# Interface edits in a minibinder against Natrialbaceae flagellin

The target was a flagellin, a filament-forming protein, from the archaeal family Natrialbaceae.

Target sequence, possibly a single domain: MPIPGYDSGTVAEFTLERSGARLDVVAGVVPEHVGLEPAAVDPPAGALSNPVDLVGVDDLRALEAIRVELVYDPTGLPPGASPTDVAVGVETDDGWSPLRSAVDLEETTVTAVSNDRPPGSTVVAIHDETAGEPA

Starting 87-residue minibinder: QLYERLFDKPVIIPFGGEDKPYYLAMDDDGNIVLVDKNDEPFENPDNQILMFILRDEESGTVIAIIFDEDGKIKVFISKKKPKKKIQ

A model of the two together, with the target as the first chain:
């Protein structure tokens, strides 16, 4: 039975198990080369995960939402940090920029969802005092 | 307010520290909403952008539910096999 008021689109899910990364996309067109790869960059100081490349996200057409989820290492948080002070960081020309994120303390995952492309294509879990809402 | 449920399977929403089932429904104005078993709407008080993916393995239907930063819900339905790549 059709659901009134729905929109059509492609739902695509990608998992890079070795890095603990997941990418979920809803878009009008998701090319075959879109996916996840381990990033060649060294992690920033204090990184809580391995860096991951969001491959081909610039080629998404009619993007409705993109979700990045990363498993992070909570033992990497500095002393005195809140356990929710974790964000998905994206690499930009100015360094690593935190995205609005939600933290799942039980699964030790951090998730960022956006209706727009992130400002870069390499992501990593980082410590960020202004981010991290419990899930 | 009266709600017409659109899909029999609930989505489990782990938001606000509690896992609670919600159902995809339509209100009297034709707007898509999520309601609990008591027909009380899901509240997204911080207007977080959220995405939930429902799969019906029997029909192969995939439903993506997206909340924007204004709290508006968009629903995307596909009967195509979703792209799933595990590496």
């Amino acid at each position: 039975m059709p659901i009134p008021g729905y929109d059509s689109g492609t739902v695509a899910e990608f998992t890079l198990e070795r890095s603990g990364a997941r990418l979920d996309v809803v878009a009008g067109v998701v090319p075959e080369h879109v996916g996840l790869e381990p990033a060649a960059v060294d992690p920033p100081a204090g990184a809580l995960s391995n860096p991951v490349d969001l491959v081909g996200v610039d080629d998404l057409r009619a993007l409705e939402a993109i979700r990045v989820e990363l498993v992070y290492d909570p033992t990497g948080l500095p002393p005195g940090a809140s356990p929710t002070d974790v964000a998905v960081g994206v690499e930009t020309d100015d360094g690593w920029s935190p995205l609005r994120s939600a933290v799942d303390l039980e699964e030790t995952t951090v998730t960022a969802v956006s209706n727009d492309r992130p400002p870069g294509s390499t992501v990593v879990a980082i410590h960020d005092e202004t981010a991290g809402e419990p899930a | 307010q009266l709600y017409e449920r659109l899909f029999d399977k609930p989505v489990i929403i782990p938001f606000g520290g509690e896992d609670k089932p919600y159902y995809l429904a339509m209100d009297d104005d034709g707007n898509i909403v999520l309601v609990d078993k008591n027909d009380e709407p899901f509240e997204n008080p911080d207007n977080q952008i959220l995405m939930f993916i429902l799969r019906d393995e029997e029909s192969g239907t995939v439903i993506a539910i997206i909340f924007d930063e204004d709290g508006k819900i968009k629903v995307f339905i596909s009967k195509k096999k979703p792209k799933k790549k595990i590496q």

The site on the target comprised an N-terminal loop (I3 to D7), the following strand, a hydrophobic patch around V26 and A65, and charged residues including E13, E64 and R100. All structures and effects were computed rather than measured. Each mutant was compared with the reference, the best design up to that point, and its edits were carried forward only where stated.

## F76T

Binder F76 rested against target D7, V26 and E64. Judged against the reference, F76T conferred no appreciable change in predicted binding. Threonine touched target G9 and V26, and binder A64 also settled against V26, suggesting that the aromatic ring was dispensable.

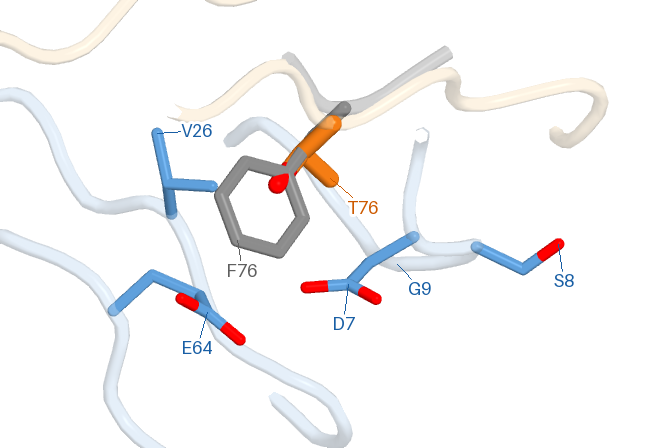
F76T near target D7, V26 and E64, with the old side chain gray, the new one orange and target residues blue. These views use one predicted model apiece and draw its polar contacts as dashes; the text goes by what most predictions agree on, which may be fewer bonds.

## A64M and K74E

Binder A64 grazed target V11 and V26, while K74 formed a salt bridge with target E64. The pair appeared to leave predicted affinity far lower. No reliable pose emerged, so crowding by methionine and repulsion between glutamates remained conjectures.

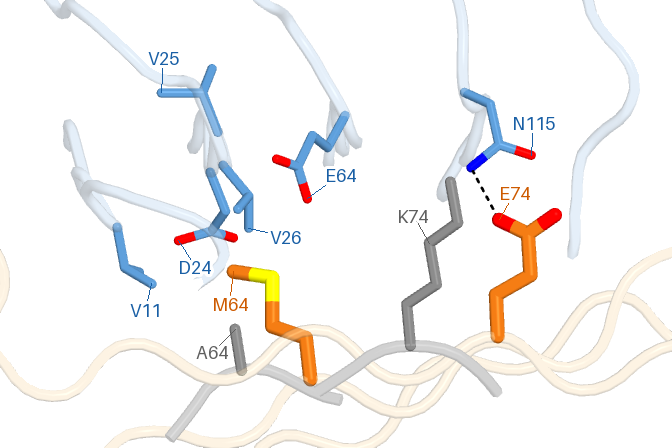
A64M and K74E near target V11, V26 and E64.

## P14R

Binder P14, in the first strand, only brushed target A135. With P14R, predicted affinity increased relative to the reference, and the edit was kept. Arginine formed salt bridges with target D104 and E106, so the gain probably came from bringing a positive charge to this acidic pair.

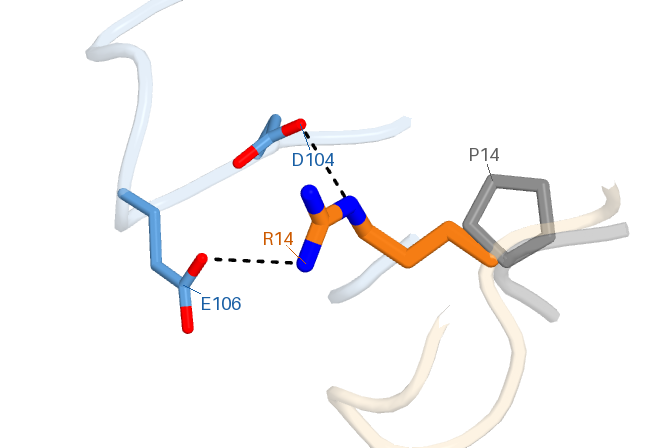
P14R beside target D104 and E106.

## N47Y and K84R

Binder N47 and K84 made marginal contact with target R100 and E13, respectively. These edits left the modelled interaction about as strong as before. The Y47 backbone hydrogen-bonded to target R100 and R84 formed a salt bridge with target E13, without evident net benefit.

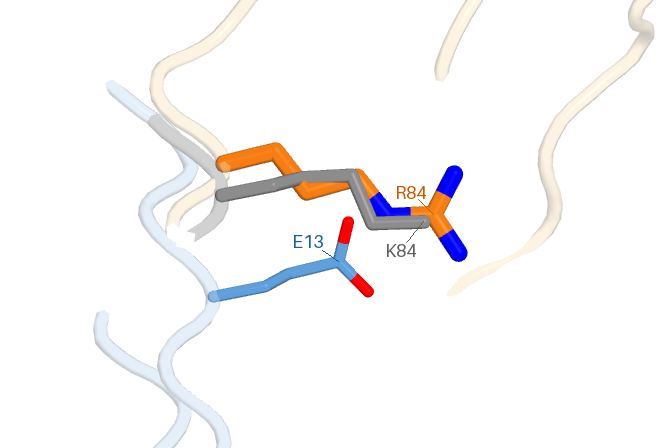
K84R beside target E13.

## L50F and V62P

Binder L50 scarcely reached target V113, and V62 lay against target V11. Compared with the reference, the pair conferred essentially no change in predicted binding. Both replacements reproduced the old contacts, so the larger phenylalanine apparently found little more surface to cover.

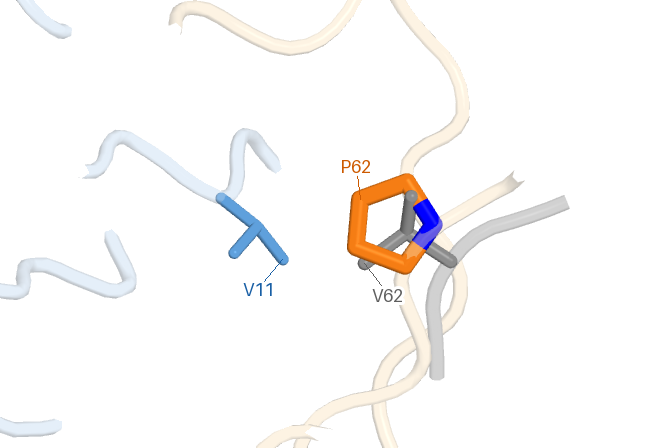
V62P beside target V11.

## I32Y and K85T

Binder I32 grazed target P4, while K85 touched target F14 and paired with the backbone of E13 and T15. The edits seemed to leave predicted affinity higher, and both were retained.

Y32 met target I3 and hydrogen-bonded to the backbone of P4, G5 and Y6, which an isoleucine side chain cannot do. T85 lay against target T15 and E17, backbone pairing passed to binder K84 and I86, and K84 gained a salt bridge with target E32. Either the loop contacts or the shifted strand could have helped.

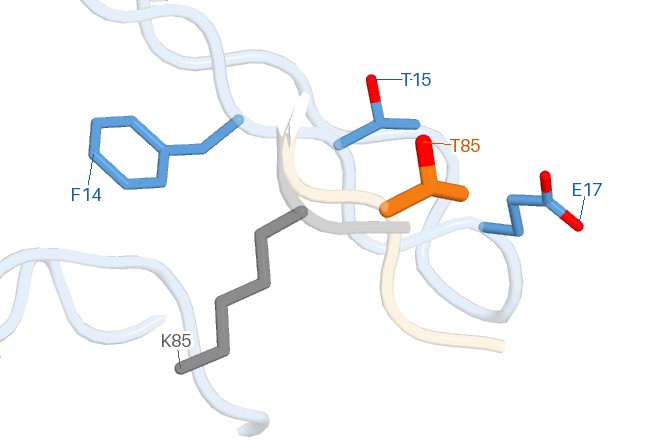
K85T near target F14, T15 and E17.

## L6F and F76L

Binder L6 contacted target I3 and P4, and F76 contacted target D7, V26 and E64. In this mutant, predicted affinity decreased. Both new side chains kept the same partners, so the contacts did not explain the loss.

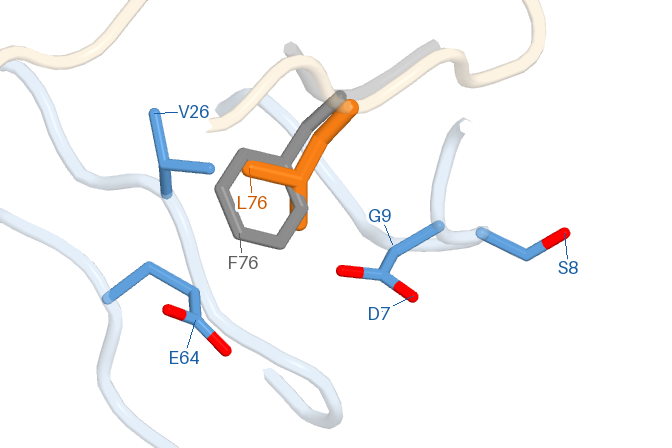
F76L near target D7, V26 and E64.

## I49P and I77V

Binder I49 covered target V113, S114 and N115, while I77 touched target I3 and Y6 and paired with the D7 backbone. The edits left the predicted strength of the interaction largely alone. P49 kept only target V113 and V77 lost target I3, suggesting that the forfeited contacts contributed little.

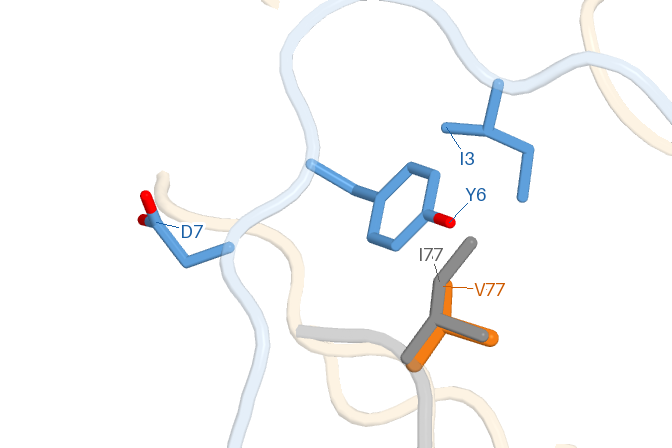
I77V near target I3, Y6 and D7.

## R14K and K84T

Binder R14 formed salt bridges with target D104 and E106, while K84 formed one with target E32 and paired with the E13 and T15 backbone. Judged against the reference, the edits conferred no clear change in predicted binding. K14 preserved both bridges, implying that either positive side chain sufficed. T84 only skimmed target E13 and F14, and why that carried no apparent cost was unclear.

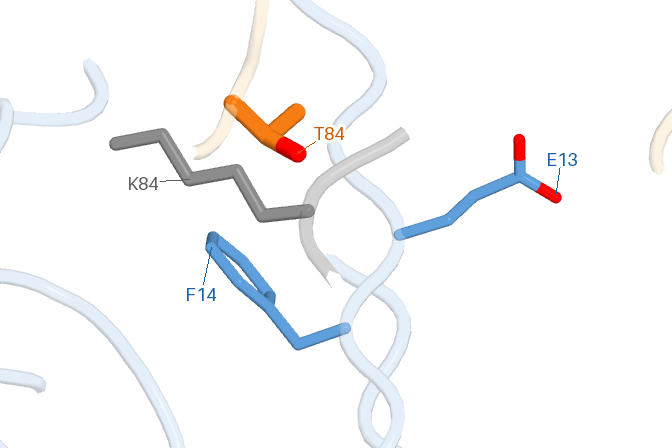
K84T near target E13 and F14, with the old binder overlaid on the new pose.

## M51Y and I77M

Binder M51 nestled among target D24, V26, A65, I66 and R67, and I77 engaged target I3, Y6 and D7. The pair appeared to leave computed affinity much lower. Y51 reached target V25 and V113 but lost I66, M77 lost backbone pairing with target D7, and binder R14 lost its bridge to target D104. The rigid ring may have fitted poorly, although neither edit was tested alone.

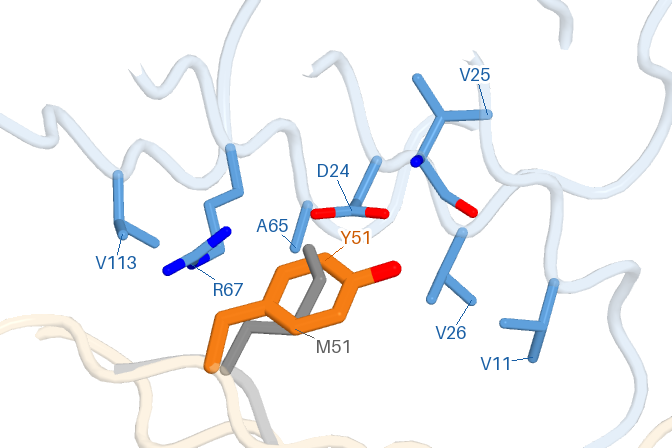
M51Y among target D24, V25, V26, A65 and R67.

## I77V and I86M

Binder I77 lay against target I3 and Y6, while I86 touched target L16 and paired with the T15 and E17 backbone. Predicted affinity roughly matched the reference. V77 again lost target I3, but both positions kept their backbone bonds, which perhaps mattered more.

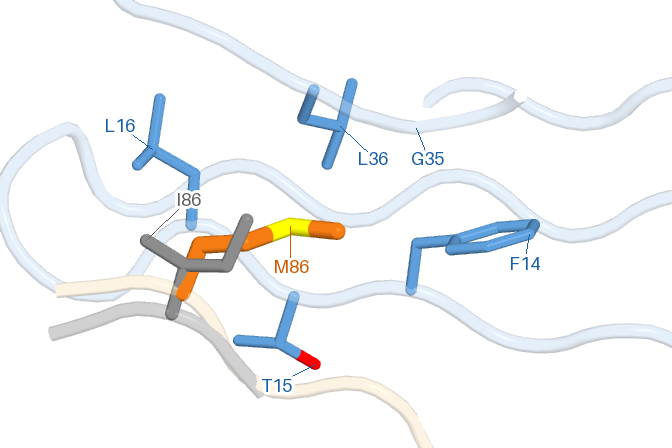
I86M near target F14, T15 and L16.

## Q48R and K83I

Binder loop residues Q48 and K83 touched target R100 and E13, respectively. Together the edits strengthened the modelled interaction, and both were carried forward. Although close to the positive target R100, R48 formed a salt bridge with target E133 and hydrogen-bonded to the P134 backbone. I83 added nonpolar contact with target F14. The two contributions could not be separated.

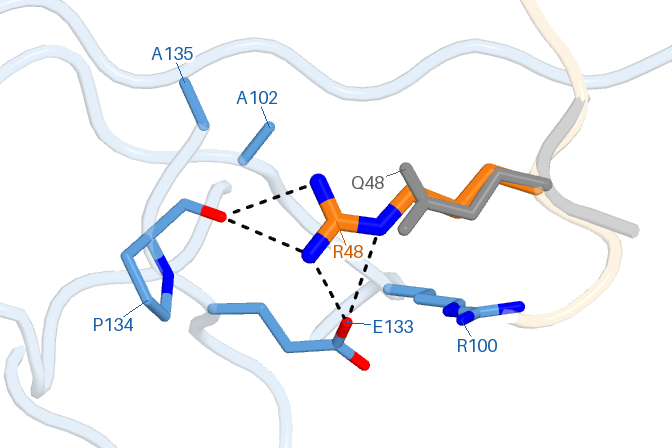
Q48R near target R100, E133 and P134.

## F76V and I86Y

Binder F76 contacted target D7, V26 and E64, and the I86 side chain met target L16. Against the reference, the pair conferred improved predicted binding and was kept. V76 touched target G9 and V26, while Y86 retained its backbone pairing and spread across target F14, L16, G35 and L36. Since the similarly shaped threonine had been neutral at position 76, the tyrosine's broader packing was a plausible but unproven cause.

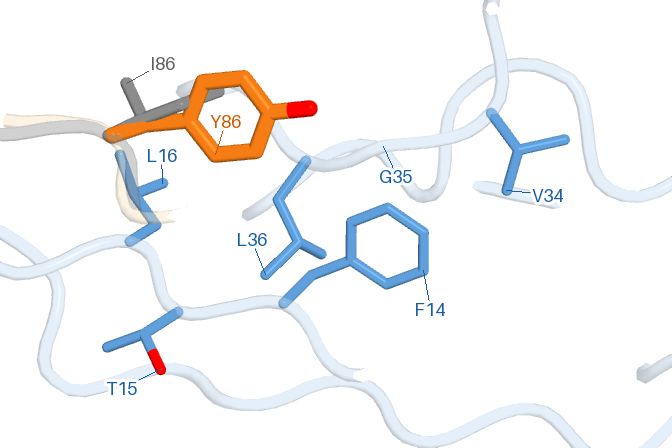
I86Y among target F14, L16, G35 and L36.

## I77Q

Binder I77 touched target I3 and Y6 and now paired with the backbone of both D7 and G9. I77Q seemed to leave predicted affinity where it was. Glutamine kept target Y6 and D7 and hydrogen-bonded to the I3 backbone, possibly offsetting the lost G9 bond.

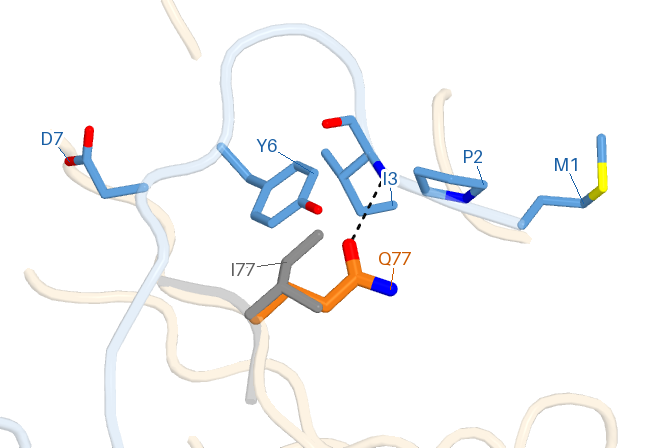
I77Q near target I3, Y6 and D7.

## V75T and K81H

Binder V75 rested on target Y6 and paired with the D7 backbone, while K81 grazed target T10 and V11. With these edits, predicted affinity fell far below the reference. The pose shifted, T75 hydrogen-bonded to target E64 instead, and H81 had no stable partner. Placing a hydroxyl at a nonpolar contact may have disturbed the hold on the target's N-terminal loop, though K81H could have contributed.

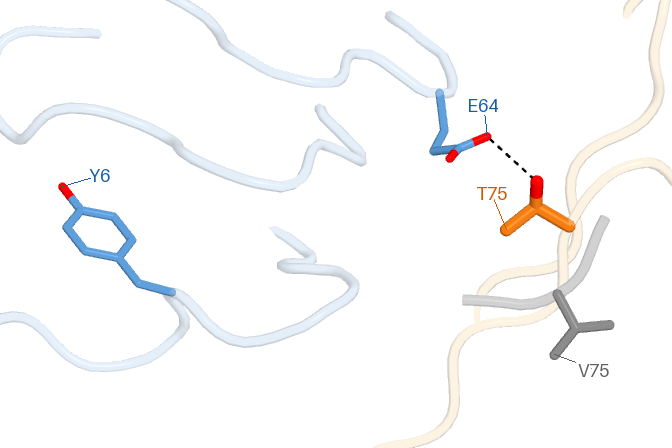
V75T with target Y6 and E64.

## D19L

Binder D19 had no persistent contact with the target. D19L left the modelled interaction essentially unchanged. Leucine found no partner either, presumably because the position lay outside the interface.

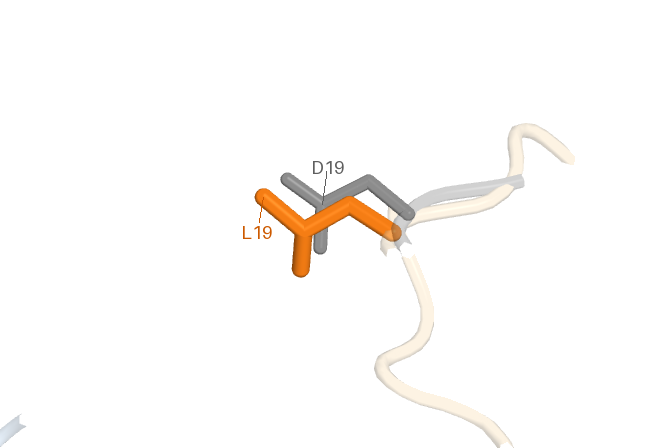
D19L, with no target residue near enough to be drawn.

## D46E and V75M

Binder D46 hydrogen-bonded through its backbone to target R100, and V75 held target Y6 and D7. Judged against the reference, the pair conferred greatly diminished predicted binding. E46 made no lasting contact, M75 moved to target E64, and binder M26 and Y32 lost packing on the target's N-terminal loop. The resemblance to the V75T mutant suggested a need for valine, without isolating it.

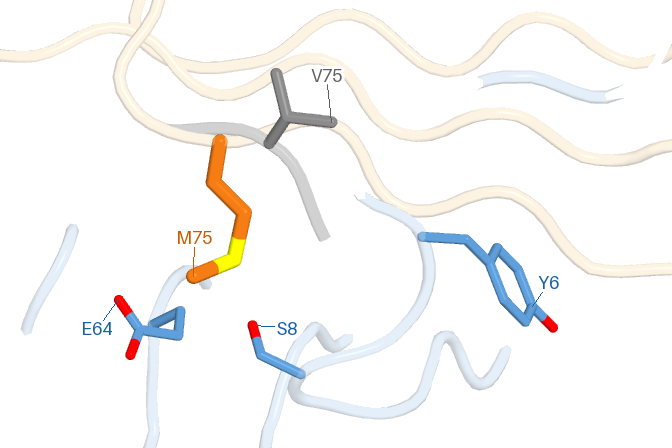
V75M with target Y6, S8 and E64.

## R48A and K74R

Binder R48 and K74 formed salt bridges with target E133 and E64, respectively. The edits appeared to leave predicted affinity about where it was. R74 kept its bridge, whereas A48 merely brushed target R100. The E133 bridge therefore seemed dispensable, perhaps because removing arginine also relieved repulsion from R100.

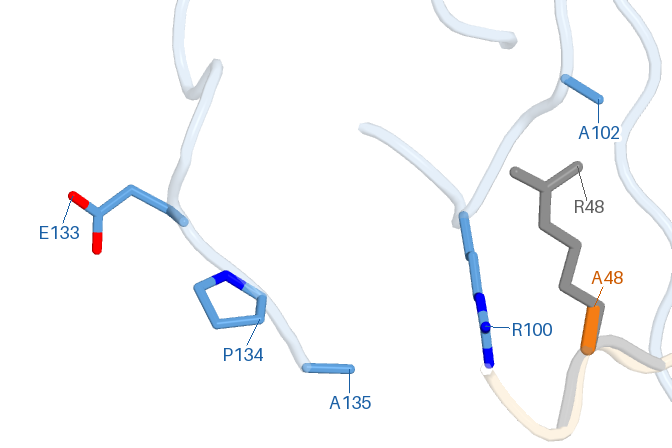
R48A near target R100, E133 and P134.

## I66D and K84F

Binder I66 sat against target V26, E64 and A65, while K84 paired with the target strand and bridged to target E32. In this mutant, predicted affinity decreased sharply. D66 left the patch and hydrogen-bonded to target N115, and F84 kept the strand pairing but lost target E32. Because an earlier mutant had tolerated losing that bridge, a charge on the hydrophobic patch was the likelier cause.

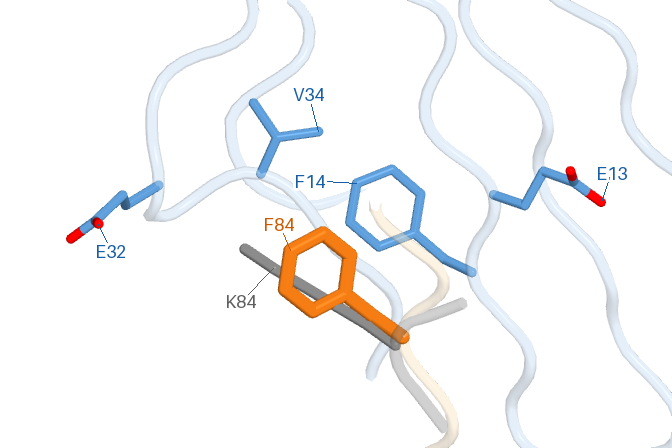
K84F near target E13, F14 and E32.

## The final design and what the target favored

The best design combined P14R, I32Y, Q48R, F76V, K83I, K85T and I86Y. Its interface was modelled with confidence, and its predicted binding was far better than that of the start.

Final sequence: QLYERLFDKPVIIRFGGEDKPYYLAMDDDGNYVLVDKNDEPFENPDNRILMFILRDEESGTVIAIIFDEDGKIKVVISKKKPIKTYQ

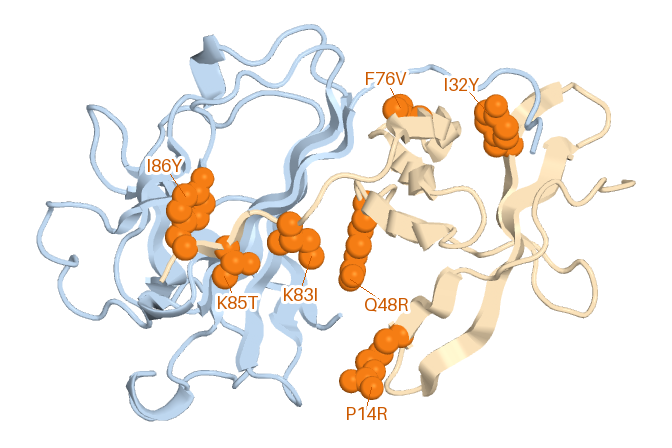
The final complex, with the target pale blue, the binder pale orange and side chains that differ from the start as orange spheres.

The predictions favored a nonpolar center over target V26, built from binder M51, I66 and a small A64. They favored holding the target's N-terminal loop with V75 and a hydrogen-bonding Y32, and following the target strand with backbone pairing, a nonpolar I83, T85 and an aromatic Y86. A positive side chain at binder position 14, facing target D104 and E106, was the only gain traced to a single edit. Lysine or arginine also suited position 74, opposite target E64, whereas binder positions 48, 77 and 84 tolerated varied side chains.

The changes to avoid, all inferred from paired edits, were added bulk at binder positions 51 and 64, a polar or longer side chain at 75, and negative charge at 66 or 74.